User: The target is a DUF1428 domain-containing protein from an Anaerolineales bacterium.

Target sequence: MFISIYIYRVPRENVDVFLRVQRDAAEIYRCWGAIDDVTFAPVSLEAKYGCAGFTGAFDIRDGEEVFIGVSSFHDRAHHDTVMAQVDRDERISELYEEVASLLDIGRVVRGEFERVERPGN

Starting nanobody, numbered sequentially: QVQLQESGGGLVQAGGSLRLSCAASGTISIIFRSGWYRQAPGKERELVAGISIFGGTKYADSVKGRFTISRDNAKNTVYLQMNSLKPEDTAVYYCAVRGNDRTRGYPLYIYWGQGTQVTVSS

The predicted pose of the binder on its target:
Amino acid sequence: MFISIYIYRVPRENVDVFLRVQRDAAEIYRCWGAIDDVTFAPVSLEAKYGCAGFTGAFDIRDGEEVFIGVSSFHDRAHHDTVMAQVDRDERISELYEEVASLLDIGRVVRGEFERVERPGN
Amino acid sequence: QVQLQESGGGLVQAGGSLRLSCAASGTISIIFRSGWYRQAPGKERELVAGISIFGGTKYADSVKGRFTISRDNAKNTVYLQMNSLKPEDTAVYYCAVRGNDRTRGYPLYIYWGQGTQVTVSS
């Protein structure tokens, strides 16, 4: 399992358009062979269990909502193959421009992760 | 506070080549799309070639196979290589860049160059 994660801070007035853009992008990712591409809405961002919350770890401005986008793939090679096609798809470039019109891209946080292997698998 | 500096226009004989350059400077941060438009006398401005942030290219049918758009991200510069030029390519060529302003982060703005004349003689 390989995932890409994006953490968005979205101005509240732009959330409806942002979620439409995420929906359109998800379909394109899946068409090129991603296992899935899913956007998650906030439920609880506060500190709990002795852990810091998103509200303490991120600069979340008044009037912003936090969303997480997750793309999933079988492994790194699968991710690289799919993303080579996704990155060449002009529909994706257009959707990326739309996101950049709705929020500050410089305040989006991203990363790529592989599933940690369990002993005895 | 964004400036687009265009260069490379001029007079050329049919079948010749020209290379246009457009360098962006000022408060522009990320360029999401850039391209070249042209306008001949008595005609509407038309897209000639565009390049997106991820390198995807788009060309007008009339220039496919003859013109090539490229960019140098380190210089914030977009280029149009125009080969096998025809008299009907005669026009003012405009650079256009869509990007964000570093002082606001969003939304995106479209910036236009001043235009450069390309004249192709028979």

All structures and binding effects here are computed predictions, not measurements.

Do R to E at position 98 and Y to G at position 106, both in the binder's CDR3, improve predicted binding?

Expert: No, predicted binding is far worse. Binder R98 starts in a salt bridge with target E97, while binder Y106 lies against target S101, L102, L103 and D104. The mutant has no reliable docked position. Charge reversal and loss of the ring could each hurt, but their effects cannot be separated here.

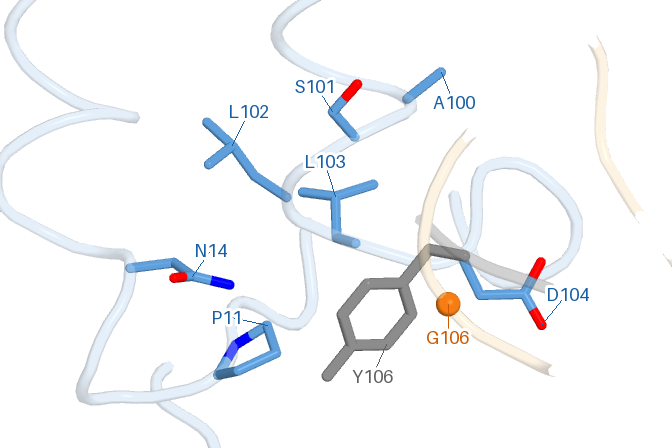
Y to G at position 106, laid onto the earlier pose near target S101 to D104, with the old side chain gray, the new one orange and target residues blue. Throughout, dashed lines are the polar contacts of just the one model drawn; a bond that most other predictions lack is treated as absent in the text.

User: Should a binder with F to I at position 32 and Y to K at position 106 bind worse than the running best?

Expert: Yes, it is expected to bind far worse. Binder F32, in CDR1, rests on target Y96, E97, A100 and I105. With both its ring and that of binder Y106 gone, no dependable complex emerges, though neither replacement can be singled out.

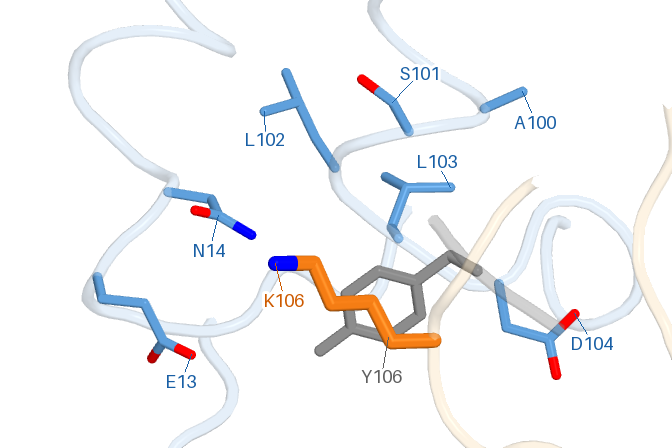
Y to K at position 106, near target S101 to D104.

User: If we make R to E at position 104 and G to P at position 105 in the binder's CDR3, do we lose predicted affinity?

Expert: No, we gain predicted affinity, and this becomes the running best. Binder position 104 makes no lasting contact before or after, but P105 meets target D104, which glycine does not. Proline may also stiffen the loop, although the gain belongs to the pair.

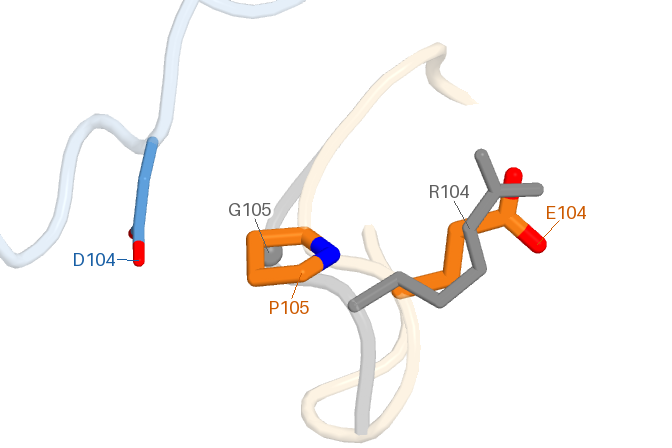
R to E at position 104 and G to P at position 105, with target D104.

User: Does F to P at binder position 32 improve predicted binding?

Expert: No, it is predicted to bind far worse, with no trustworthy pose. Proline probably cannot cover the largely nonpolar patch around target Y96, A100 and I105 as phenylalanine does, and it also constrains the backbone.

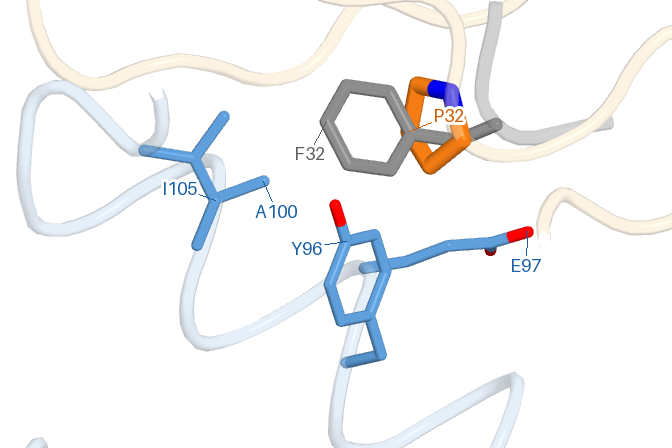
F to P at position 32, with target Y96, E97, A100 and I105.

User: Should the binder with R to Q at position 98 bind worse than the running best?

Expert: Yes, far worse in the prediction, which finds no convincing placement. Glutamine can form hydrogen bonds but cannot replace the salt bridge to target E97, suggesting that positive charge matters here.

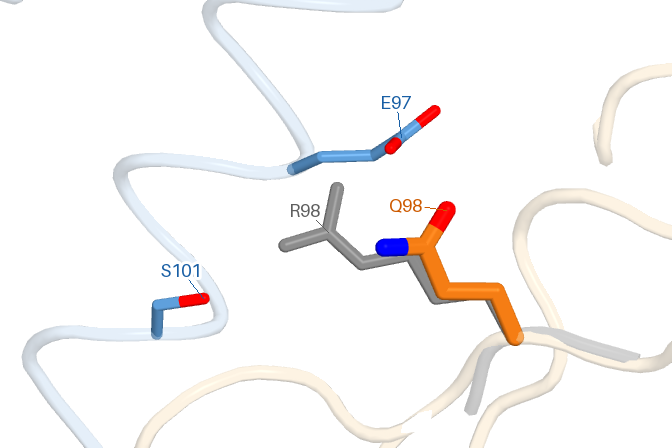
R to Q at position 98, laid onto the earlier pose beside target E97 and S101.

User: If we make F to L at binder position 32, do we lose predicted affinity?

Expert: Yes, predicted affinity falls sharply, and the docking becomes uncertain. Leucine is hydrophobic too, so the patch around target Y96 seems to need the size and flat shape of phenylalanine as well.

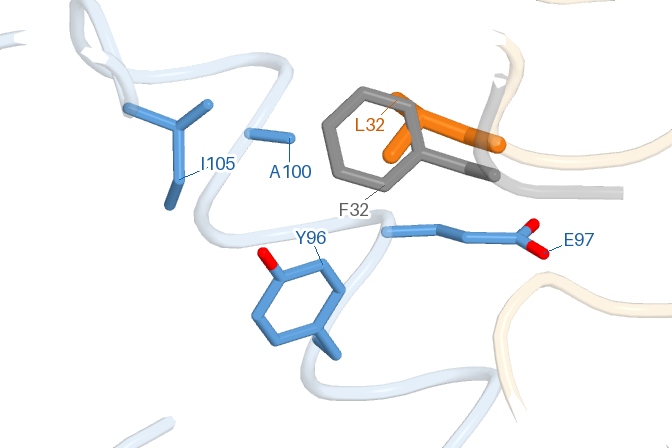
F to L at position 32, with target Y96, E97, A100 and I105.

User: Does P to D at binder position 105 improve predicted binding?

Expert: No, modelled binding is far worse, with no reliable pose. Proline sits against target D104, so aspartate would bring like charges together while freeing the loop. Either could contribute.

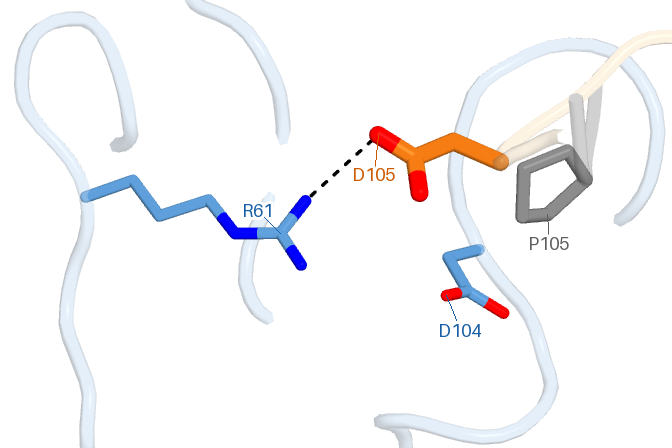
P to D at position 105, with target R61 and D104.

User: Should the binder with F to Y at position 32 bind worse than the running best?

Expert: Yes, it is expected to bind far worse, and it finds no dependable position. Tyrosine keeps the ring and adds only a hydroxyl. The pocket lined by target Y96, E97, A100 and I105 may lack room or a hydrogen-bond partner for it.

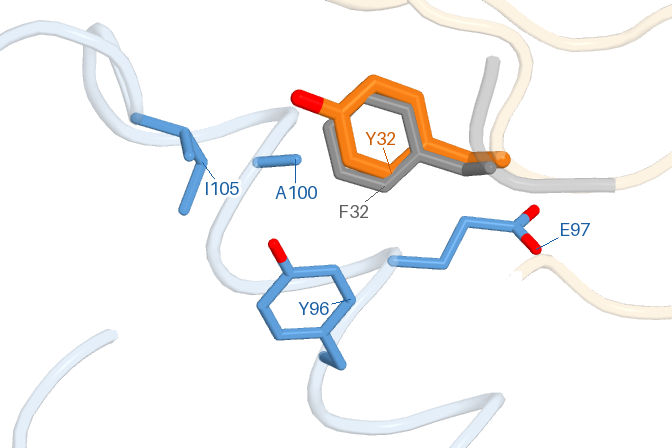
F to Y at position 32, with target Y96, E97, A100 and I105.

User: If we make R to G at binder position 98, do we lose predicted affinity?

Expert: Yes, predicted affinity drops steeply, leaving no credible complex. Glycine, like glutamine, offers target E97 no charge, which again points to the salt bridge.

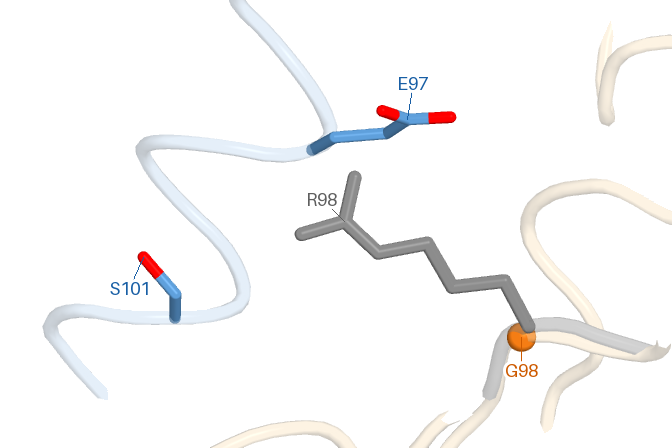
R to G at position 98, with target E97 and S101.

User: Does P to S at binder position 105 improve predicted binding?

Expert: No, it is predicted to bind worse. Serine still touches target D104, so the contacts do not explain the drop. Proline's restraint on the loop may be what is missing.

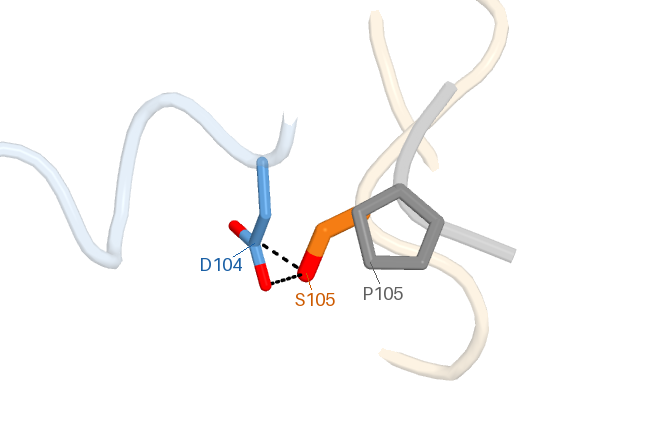
P to S at position 105, with target D104.

User: Should the binder with G to A at position 56, in CDR2, bind worse than the running best?

Expert: No, it is expected to bind better and becomes the running best. Glycine has no persistent contact, whereas alanine rests against target R88. Binder P107 also gains contact with target S101. The added methyl plausibly fills a small gap at the interface's edge.

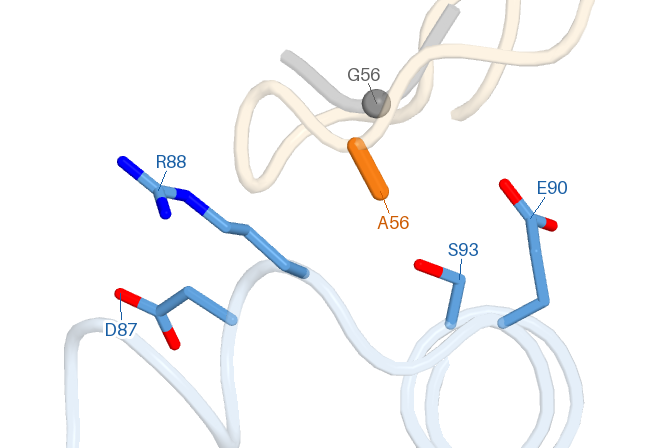
G to A at position 56, with target D87, R88, E90 and S93.

User: If we make S to G at position 52 and T to V at position 57 in the binder's CDR2, do we lose predicted affinity?

Expert: Yes, predicted affinity falls a long way. Binder S52 hydrogen-bonds to target S93, while glycine makes no lasting contact. Valine only grazes target E90, where threonine has no regular partner. Binder F54 also loses target S93, and binder P107 loses target S101. The interface seems to loosen, but either replacement could be responsible.

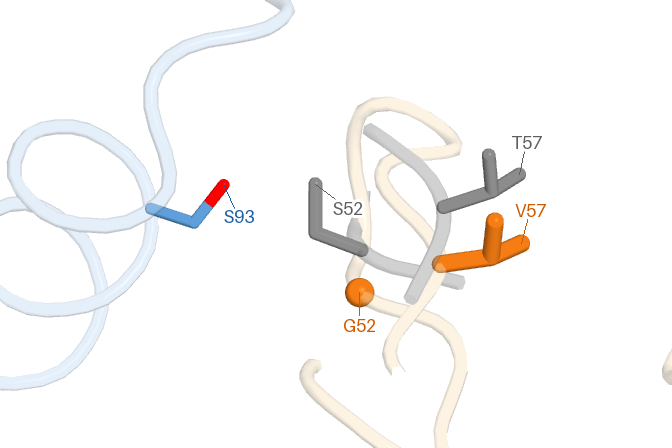
S to G at position 52 and T to V at position 57, with target S93.

User: Does T to N at binder position 57 improve predicted binding?

Expert: No, predicted binding stays about the same, and the running best keeps threonine. Neither residue holds a contact with the target, which may explain why this polar swap is tolerated.

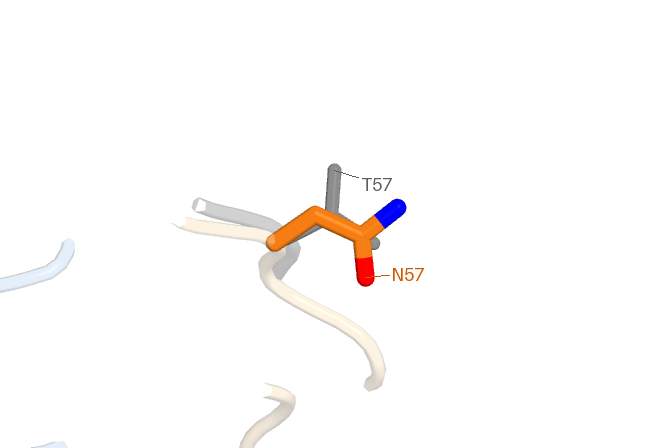
T to N at position 57, with no target residue close enough to draw.

User: Should the binder with P to D at position 107, in CDR3, bind worse than the running best?

Expert: Yes, far worse according to the prediction. Aspartate gives up proline's contact with target S101, and binder Y106 loses that residue too. Binder S52 and F54 both lose target S93, although binder I30 picks up target I105. Changes across all three loops suggest that the binder shifts.

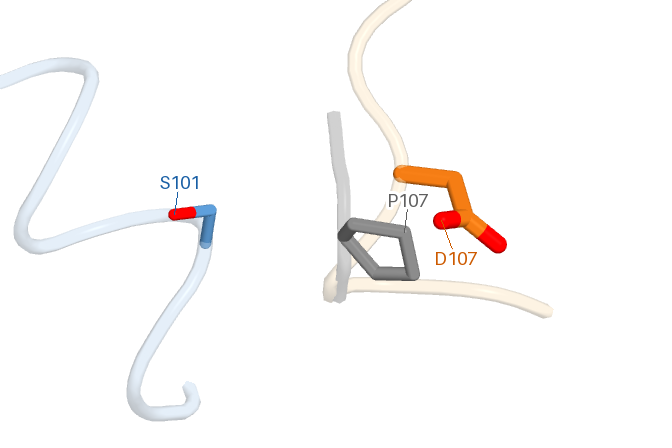
P to D at position 107, with target S101.

User: If we make P to L at binder position 105, do we lose predicted affinity?

Expert: Yes, predicted affinity falls heavily. Leucine still meets target D104, so contact alone cannot account for it. Aspartate, serine and leucine all trail proline, consistent with a need for its compact, backbone-restraining ring.

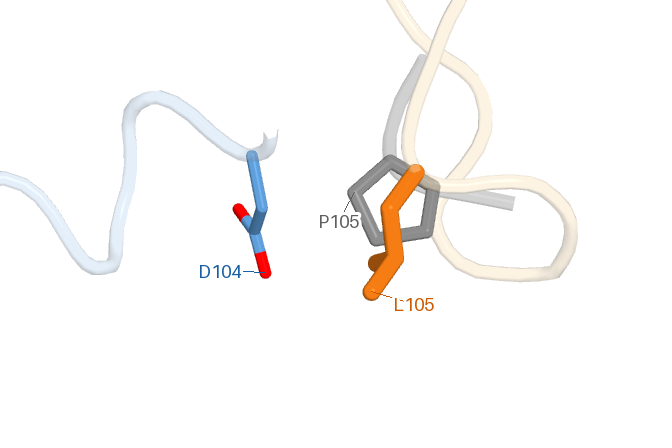
P to L at position 105, with target D104.

User: Does S to T at binder position 52 improve predicted binding?

Expert: Yes, predicted binding goes up, making this the running best. The contacts do not explain it: serine's hydrogen bond to target S93 gives way to a glancing touch, and binder F54 loses contact with target I92. Threonine's branched side chain might help hold CDR2 in shape.

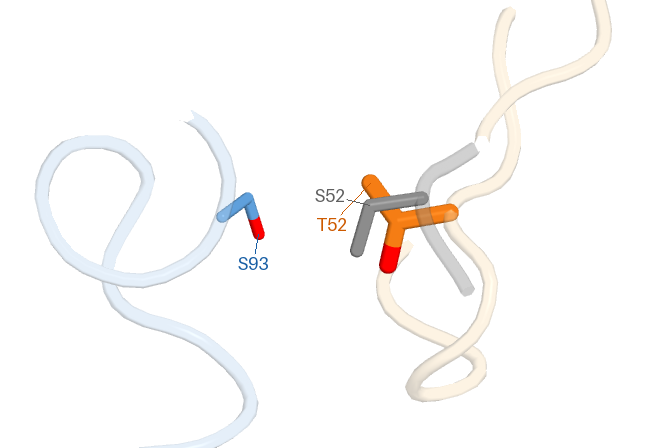
S to T at position 52, with target S93.

User: With T52 in place, should the binder with P to D at position 107 bind worse than the running best?

Expert: Yes, it is expected to bind worse, though the drop is milder than before. Binder positions 106 and 107 again lose target S101. Binder I30 gains target I105 and binder F54 gains target I92, apparently without compensating. Proline probably helps seat CDR3 against the target.

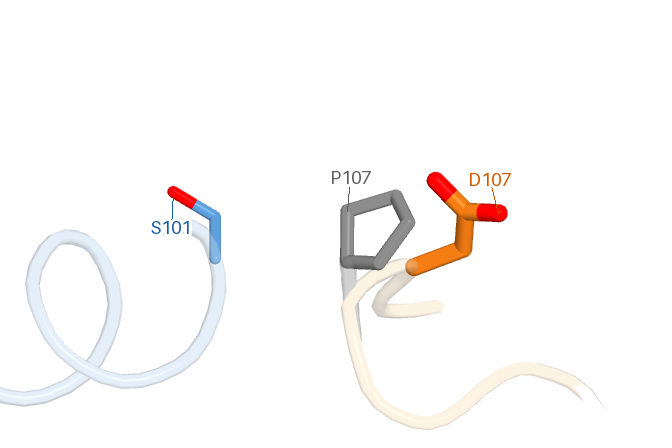
P to D at position 107, with target S101.

User: Which design is best overall, and what does this target want?

Expert: The best carries S to T at position 52, G to A at position 56, R to E at position 104 and G to P at position 105. Its predicted binding is far better than the start's, with a confidently modelled interface.

Final sequence: QVQLQESGGGLVQAGGSLRLSCAASGTISIIFRSGWYRQAPGKERELVAGITIFGATKYADSVKGRFTISRDNAKNTVYLQMNSLKPEDTAVYYCAVRGNDRTEPYPLYIYWGQGTQVTVSS

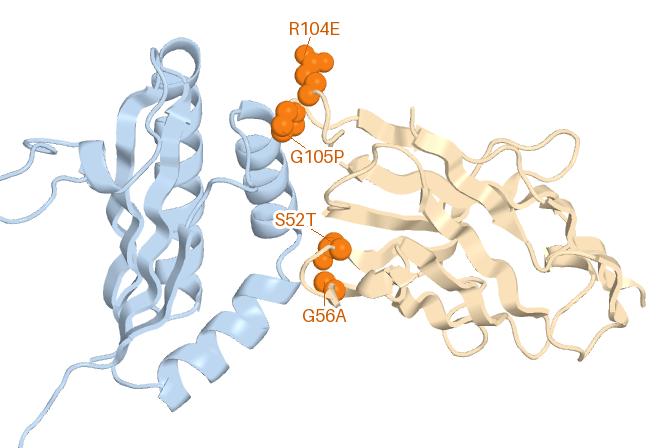
The final complex, with the target pale blue, the binder pale orange and side chains that differ from the start as orange spheres.

The predictions favor nonpolar packing along the target's helical surface, with positive charges facing its glutamates. Binder F32 covers target Y96, E97, A100 and I105, and even leucine or tyrosine is a poor substitute. Binder R98 forms salt bridges with target E94 and E97, and neutral replacements fare badly. Binder R33 pairs with those two and E90, though it is never varied.

In CDR2, binder I53 and F54 lie against target Y96, with F54 also reaching D87 and S93. The predictions prefer threonine at binder position 52 and alanine at 56, beside target R88, while 57 accepts threonine or asparagine.

In CDR3, binder Y106 spans target S101 to D104, though it is only replaced alongside other changes. Binder L108 contacts target E97 and A100 and makes a backbone hydrogen bond to S101. The predictions favor prolines at binder positions 105 and 107, against target D104 and S101, and argue against aspartate at either, reshaping F32 or removing the charge of R98.